# Fitting a nanobody around an exposed leucine

A leucine projects from a loop between helices in a pectinesterase inhibitor domain-containing protein from Crotalaria pallida. That loop, its flanking helices and a neighbouring loop form the target site for a 117-residue nanobody. Every structure and outcome here is a computer prediction, with no laboratory measurement behind it.

Target sequence: MSSSLNLVSGDDLLIQAECRLTLFPSLCIECIKSDPSYRQADKKGIATIIVKCLINHASTLQSGTSQIASSVLSPTMKVVFQTCATGYGFANQVLNDATRALTNFDAAGALTYVGQARASNTNCQTTSAVYIGVIPKVIPSEQILYEQLSNVATSIITAGIRAH

Starting nanobody: QVQLQESGGGLVEAGGSLRLSCLGSGLASTLIETGWFRQAPGKEREFVASIFRDTGATNYADSVKGRFTISRDNAKNTVYLQMSSLKPEDTAVYYCAGKRFLEPPVWGQGTQVTVSS

Co-folded model of the target and the binder:
Amino acid sequence: MSSSLNLVSGDDLLIQAECRLTLFPSLCIECIKSDPSYRQADKKGIATIIVKCLINHASTLQSGTSQIASSVLSPTMKVVFQTCATGYGFANQVLNDATRALTNFDAAGALTYVGQARASNTNCQTTSAVYIGVIPKVIPSEQILYEQLSNVATSIITAGIRAH
Amino acid sequence: QVQLQESGGGLVEAGGSLRLSCLGSGLASTLIETGWFRQAPGKEREFVASIFRDTGATNYADSVKGRFTISRDNAKNTVYLQMSSLKPEDTAVYYCAGKRFLEPPVWGQGTQVTVSS
């Protein structure tokens, strides 16, 4: 009854409060609202949802870069994109470790895993930069979203440390 | 279907030049990358050079950089390999290969290049 007297639900207020302090508030909100469990999420739950969005983007990038490696003749280009795909597979693994760290109230551990997963994307962006003109545009676009969400995840998890 | 037909192979003395051609037919305009591989007797097939149809971006094996030049004429669906400063170790059967997205390469029948010392 008390929460029904507001025009904005309590879960919407929490999401806006957490996301407005990040560098990418709209992306933060879009990610959180893509998971129906956001309605029941506290701060830890919100951080977990953000990390799950990263897992989905890592899987998309792993698949996309693996497909590029299978679609080219040049061995150098094959190695670059197979290395990217391996890196996003590693990112997927450590991002799952980040969700477990969050479940165990280990925010410092979660930040470490998010940082490792972010480095996989940065490494691929660097080694694949020379191929931007010949690969599908969805790959650079996904890499930008991944970097922005990594920033969001770091901000939200860091804010949780300070609140304790 | 895509079909590839090589031409221009032959016998040449060391230091000489040859120009290989790869003519694409059928759905050859759907290729995103076309290139050359070679296989010497007793060795595995190795990459030589490739070119992207739309951008003209090129790739070269280290062993041929500075001596070989790949080019294309999209209107003719033809890719060329200009080979210069040829060495006996360039002796091989040269295969044209074409790639469509996520499909196995299409191969030509090969053309022999023999470089005498």
């Amino acid at each position: 009854m008390s929460s029904s007297l507001n025009l904005v639900s309590g879960d919407d207020l929490l999401i806006q409060a957490e996301c407005r302090l990040t560098l990418f508030p709209s992306l933060c909100i879009e990610c959180i609202k893509s998971d129906p469990s956001y309605r029941q999420a506290d701060k830890k739950g919100i951080a977990t949802i953000i990390v799950k969005c990263l897992i989905n983007h890592a899987s998309t990038l792993q698949s996309g870069t693996s497909q590029i490696a299978s679609s080219v003749l040049s061995p150098t280009m094959k190695v670059v994109f197979q290395t990217c795909a391996t890196g996003y597979g590693f990112a997927n693994q450590v991002l799952n470790d980040a969700t477990r760290a969050l479940t165990n109230f280990d925010a410092a551990g979660a930040l470490t895993y998010v940082g490792q997963a972010r480095a996989s994307n940065t490494n691929c962006q660097t080694t694949s930069a020379v191929y931007i003109g010949v690969i599908p545009k969805v790959i650079p676009s996904e890499q930008i979203l991944y970097e922005q969400l990594s920033n969001v995840a770091t901000s939200i998890i860091t804010a949780g440390i300070r609140a304790h | 279907q895509v079909q590839l037909q090589e031409s221009g192979g032959g016998l040449v003395e060391a230091g000489g030049s040859l120009r290989l051609s790869c003519l694409g037919s059928g759905l050859a305009s759907t290729l995103i990358e076309t290139g050359w591989f070679r296989q010497a007797p007793g060795k595995e097939r190795e990459f030589v050079a490739s070119i992207f149809r739309d951008t003209g971006a090129t790739n070269y094996a280290d062993s041929v950089k500075g001596r070989f030049t790949i080019s294309r004429d999209n209107a003719k669906n033809t890719v060329y390999l200009q080979m210069s400063s040829l060495k006996p170790e360039d002796t091989a059967v040269y295969y044209c290969a074409g790639k469509r997205f996520l499909e196995p390469p299409v191969w030509g029948q090969g053309t022999q290049v023999t470089v005498s010392s």

Numbering runs sequentially along each chain, without an antibody scheme. The leucine, target Leu73, is surrounded by the nanobody's framework residues Phe37 and Phe47, CDR1 residue Glu33, and CDR3 residues Ala97, Lys99 and Pro105. All swaps are in the nanobody, and each mutant is built from and compared with the incumbent, the best design so far.

## Mutant 1

Leucine goes in place of Phe52, a CDR2 residue resting against target Val72, Met77 and Val134. Predicted affinity decreases sharply, and the starting design stays. No reliable pose emerges. Leucine is hydrophobic too, but may lack the ring's reach across this nonpolar patch.

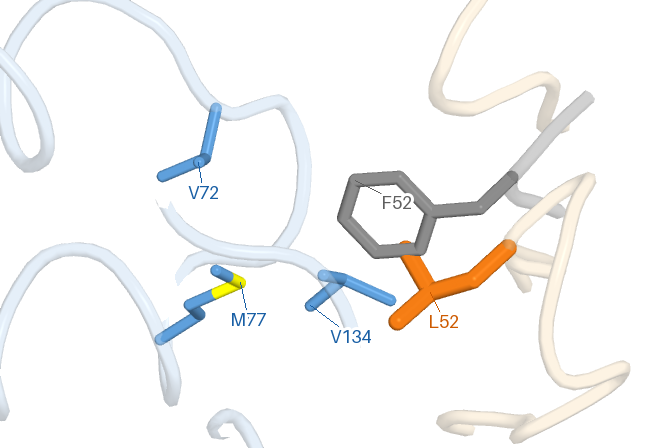
Leucine (orange) in place of Phe52 (gray), with target Val72, Met77 and Val134 (blue). Each close-up shows one of several predicted models, with close polar atoms joined by dashes; the description keeps to bonds found in a majority of the models.

## Mutant 2

This mutant has arginine in place of Ile32 in CDR1 and alanine in place of Asp54 in CDR2. Neither original residue touches the target consistently. It is a better predicted binder and becomes the incumbent. The new side chains also lack steady contacts, so the interface offers no explanation, and neither swap can be credited alone.

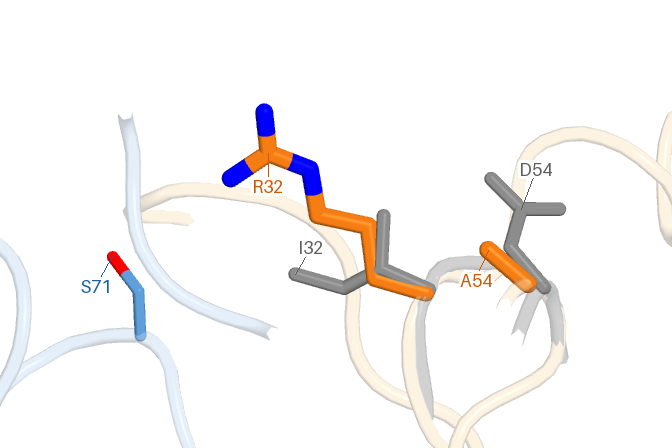
Arginine in place of Ile32 and alanine in place of Asp54, with target Ser71.

## Mutant 3

Proline goes in place of Leu102, which lies against target Gln67 and forms a backbone hydrogen bond to target Ser71. The mutant is predicted to bind worse and is dropped. Pro102 holds no steady contact, although nanobody Phe52 gains target Val72 and Phe101 gains target Ser70. Proline has no backbone NH and restricts the chain, either of which could disrupt this CDR3 attachment.

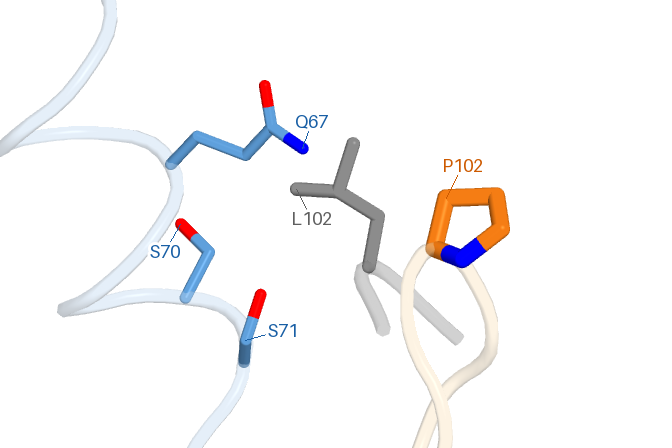
Proline in place of Leu102, with target Gln67, Ser70 and Ser71.

## Mutant 4

CDR2 receives arginine in place of Ser50 and glycine in place of Ala57, residues that only graze target Ser74 and Val134, respectively. Predicted affinity decreases steeply, and the incumbent stands. The complex cannot be modelled confidently. Arginine may crowd the interface, or glycine may loosen the loop.

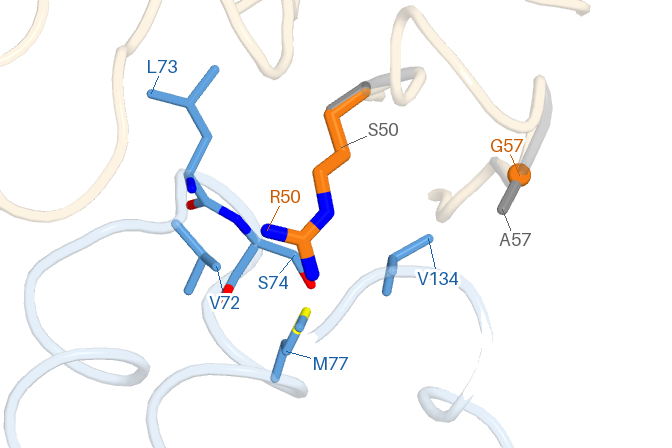
Arginine in place of Ser50 and glycine in place of Ala57, overlaid on the earlier pose beside target Leu73, Ser74 and Val134.

## Mutant 5

Leucine in place of Phe52 returns, now alongside Arg32 and Ala54. Here the original ring contacts target Met77 and Val134. The result is a far poorer predicted binder and is discarded. Again there is no dependable pose, suggesting that the ring matters in both backgrounds.

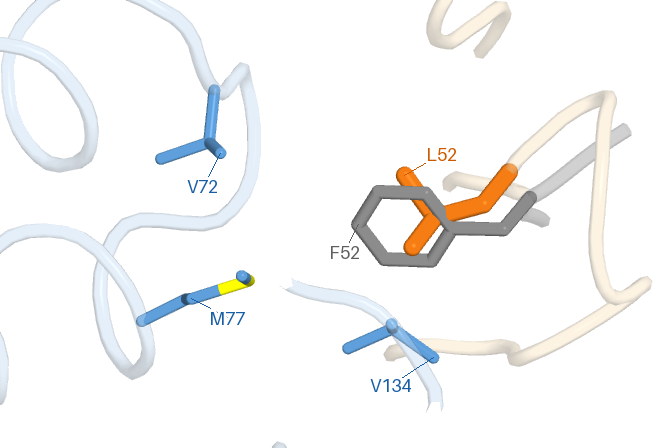
Leucine in place of Phe52, with target Val72, Met77 and Val134.

## Mutant 6

Phenylalanine goes in place of Ala57, which brushes target Val134, and leucine in place of Lys99, which hydrogen-bonds to the target's Ser70 backbone and lies along Ser71, Val72 and Leu73. Predicted affinity is essentially unchanged, so the incumbent remains.

Phe57 reaches target Val130, Tyr131 and Val134, while Leu99 keeps only target Val72 and Leu73. Nanobody Ala97 and Pro105 lose target Leu73, and Leu102 loses its hydrogen bond. Added packing in CDR2 may offset losses in CDR3.

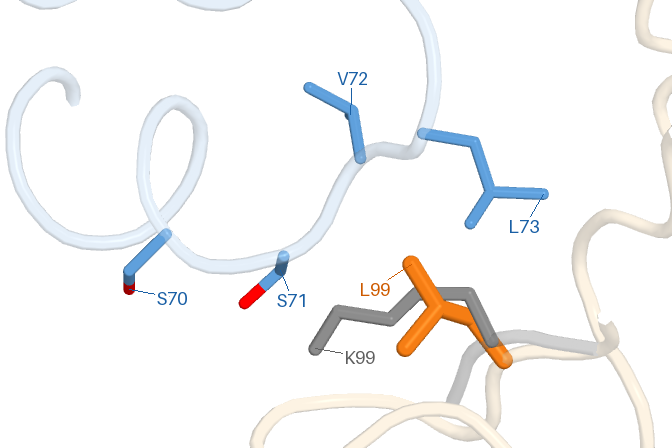
Leucine in place of Lys99, with target Ser70, Ser71, Val72 and Leu73.

## Mutant 7

The swaps are tyrosine in place of Phe52, which contacts target Met77 and Val134, and histidine in place of Asn59, a CDR2 neighbour of target Ser74. This mutant is predicted to bind much worse and is set aside. His59 still meets Ser74, but Tyr52 loses Met77, and nanobody Thr55 loses Val134. The added hydroxyl may suit the nonpolar patch poorly, though histidine could share responsibility.

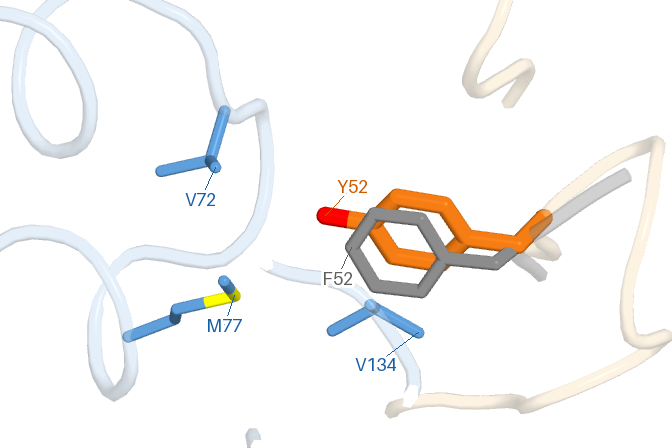
Tyrosine in place of Phe52, with target Val72, Met77 and Val134.

## Mutant 8

Isoleucine goes in place of Glu33, and valine in place of Phe52. The glutamate touches target Val72 and Leu73 and hydrogen-bonds to the backbone of Leu73 and Ser74; the ring covers target Met77 and Val134. A large decrease in predicted affinity leaves the incumbent in place. No convincing pose forms. Isoleucine's side chain cannot hydrogen-bond and valine's is short, so either swap could be responsible.

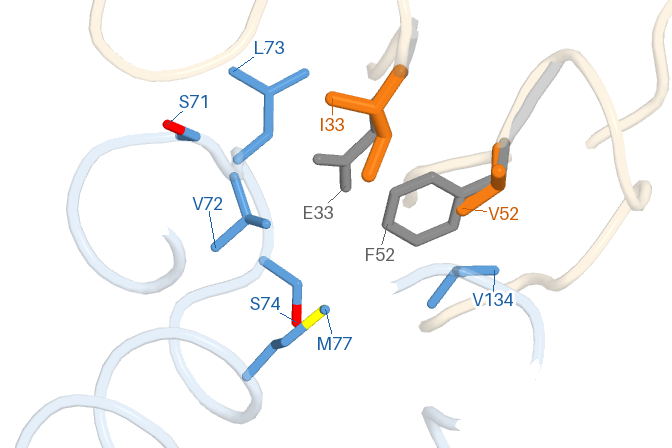
Isoleucine in place of Glu33 and valine in place of Phe52, overlaid on the earlier pose beside target Val72, Leu73, Ser74, Met77 and Val134.

## Mutant 9

Aspartate goes in place of Asn59, which rests against target Ser74. Predicted affinity increases, and the swap is carried forward. Asp59 keeps that contact and hydrogen-bonds to target Ser74 and Thr76, including the latter's backbone. Its carboxylate probably suits these hydroxyl and NH donors at the start of a helix. Nanobody Phe52, Thr55 and Phe101 also pick up target Val72, Gly133 and Ile68, respectively.

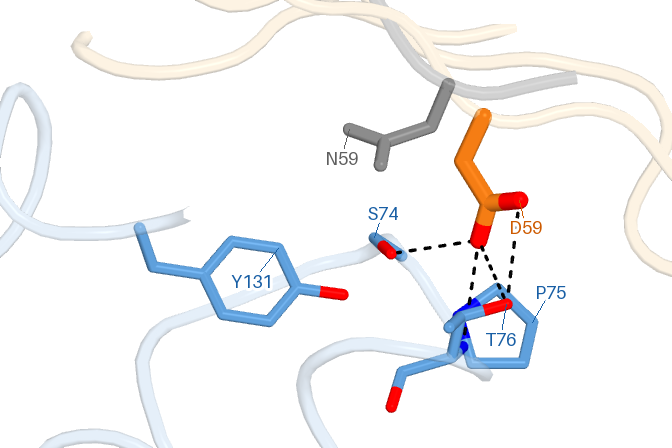
Aspartate in place of Asn59, with target Ser74, Pro75, Thr76 and Tyr131.

## Mutant 10

Leucine goes in place of Ala57, which now has no steady target contact. The mutant is predicted to bind better and takes over as incumbent. Leu57 settles against target Tyr131, so the longer hydrophobic side chain probably bridges a gap that alanine leaves open.

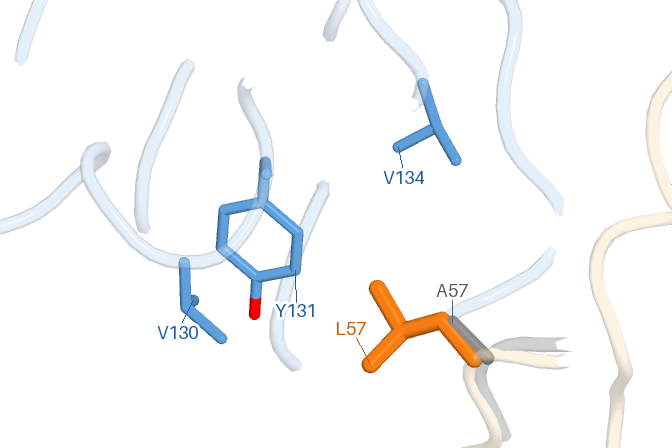
Leucine in place of Ala57, with target Val130, Tyr131 and Val134.

## Mutant 11

This mutant carries proline in place of Thr34, which skims target Leu73, and methionine in place of Phe101, which spans target Gln67, Ile68, Ser71 and Pro136. It is a poorer predicted binder and is not kept. Pro34 remains marginal, and Met101 retains only Ser71. Nanobody Lys99 gains target Val72, while Ala97 loses Leu73. Losing the broad ring is a plausible cause, but proline may also distort CDR1.

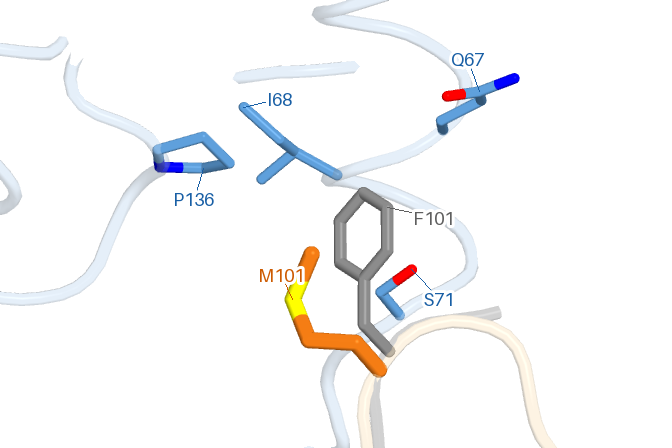
Methionine in place of Phe101, with target Gln67, Ile68, Ser71 and Pro136.

## Mutant 12

Glutamine goes in place of Glu33, which touches target Val72 and Leu73 and bonds to the backbone of Leu73 and Ser74. Predicted affinity decreases, so glutamate stays. Gln33 holds only Leu73. Nanobody Leu57 gains target Val134, but Thr55 loses target Gly133 and Asp59 loses its bond to the target's Thr76 backbone. A carboxylate can accept hydrogen bonds at both oxygens, which probably suits consecutive backbone NH groups better than an amide does.

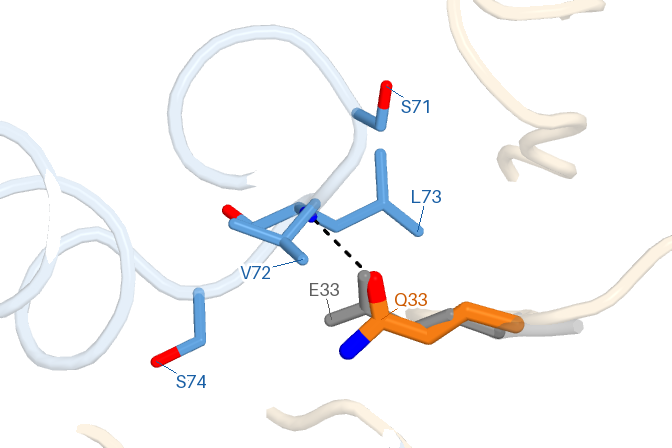
Glutamine in place of Glu33, with target Ser71, Val72, Leu73 and Ser74.

## Mutant 13

Glycine in place of Phe52 removes the side chain covering target Val72, Met77 and Val134. The mutant is predicted to bind far worse, and the incumbent holds. Gly52 makes no lasting contact, and nanobody Thr55 loses target Gly133. The ring may both fill the patch and position CDR2.

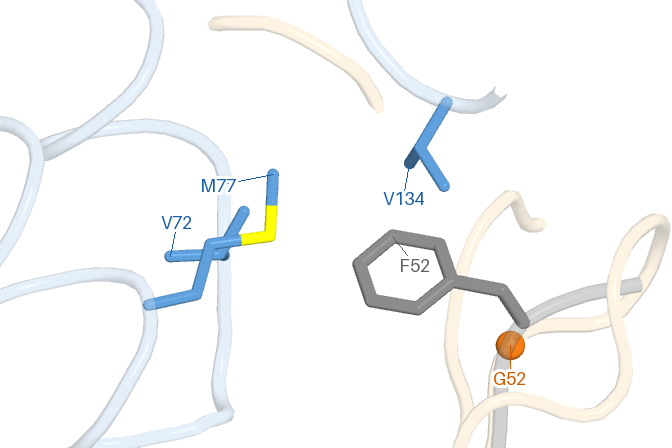
Glycine in place of Phe52, with target Val72, Met77 and Val134.

## Mutant 14

Tryptophan goes in place of Thr34, at the fringe of target Leu73, and isoleucine in place of Phe52, which meets target Val72, Met77 and Val134. This poorer predicted binder is also dropped. Trp34 still only grazes Leu73, Ile52 keeps just Val134, and nanobody Thr55 loses target Gly133 and Val134. Incomplete coverage of the patch is a likely cause, although the two swaps cannot be separated.

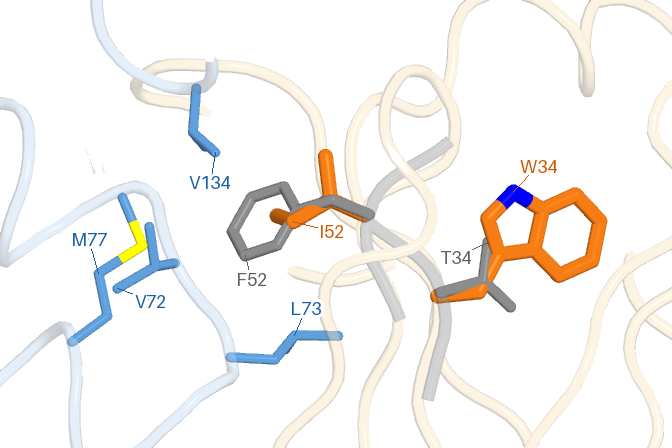
Isoleucine in place of Phe52 and tryptophan in place of Thr34, with target Val72, Leu73, Met77 and Val134.

## Mutant 15

Leucine goes in place of Glu33, which bonds to the target's Leu73 and Ser74 backbone, and serine in place of Asp59, which bonds to target Ser74 and Thr76. Predicted affinity decreases greatly, and the incumbent is retained. No trustworthy pose results, probably because both carboxylates gripping this stretch are removed together.

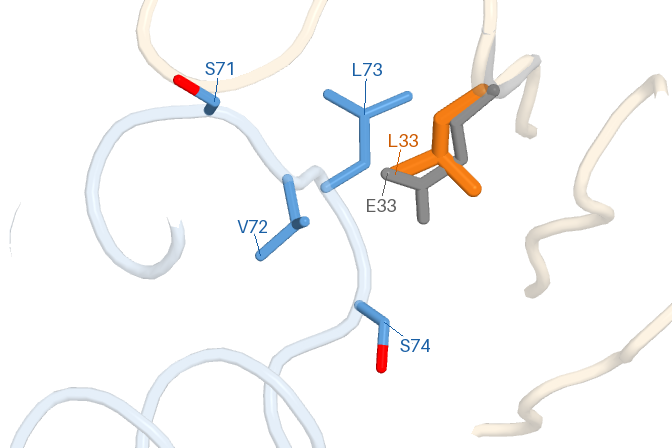
Leucine in place of Glu33, overlaid on the earlier pose beside target Ser71, Val72, Leu73 and Ser74.

## What the target wants

The best design is mutant 10, carrying Arg32, Ala54, Leu57 and Asp59. It is predicted to bind far better than the start. In its confidently modelled interface, Arg32 also hydrogen-bonds to the target's Val134 backbone.

Final nanobody: QVQLQESGGGLVEAGGSLRLSCLGSGLASTLRETGWFRQAPGKEREFVASIFRATGLTDYADSVKGRFTISRDNAKNTVYLQMSSLKPEDTAVYYCAGKRFLEPPVWGQGTQVTVSS

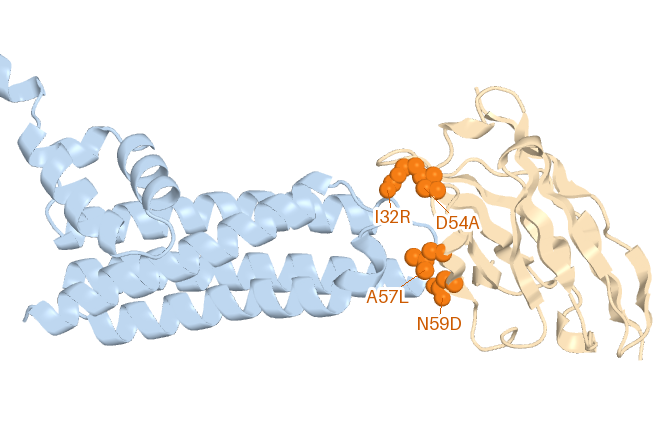
The final complex, with the target pale blue, the nanobody pale orange and changed side chains as orange spheres.

The predictions favor a nonpolar enclosure for target Leu73, with carboxylates at nanobody positions 33 and 59 bonding along target Leu73, Ser74 and Thr76. They favor phenylalanine at nanobody position 52 over target Val72, Met77 and Val134, and leucine at 57 reaching target Tyr131. In CDR3, they support keeping Leu102 and, less conclusively, Phe101 and Lys99 along the target stretch from Gln67 to Ser71. The swaps to avoid, by these predictions, are those that replace the ring at 52, remove the charge at 33 or put proline at 102.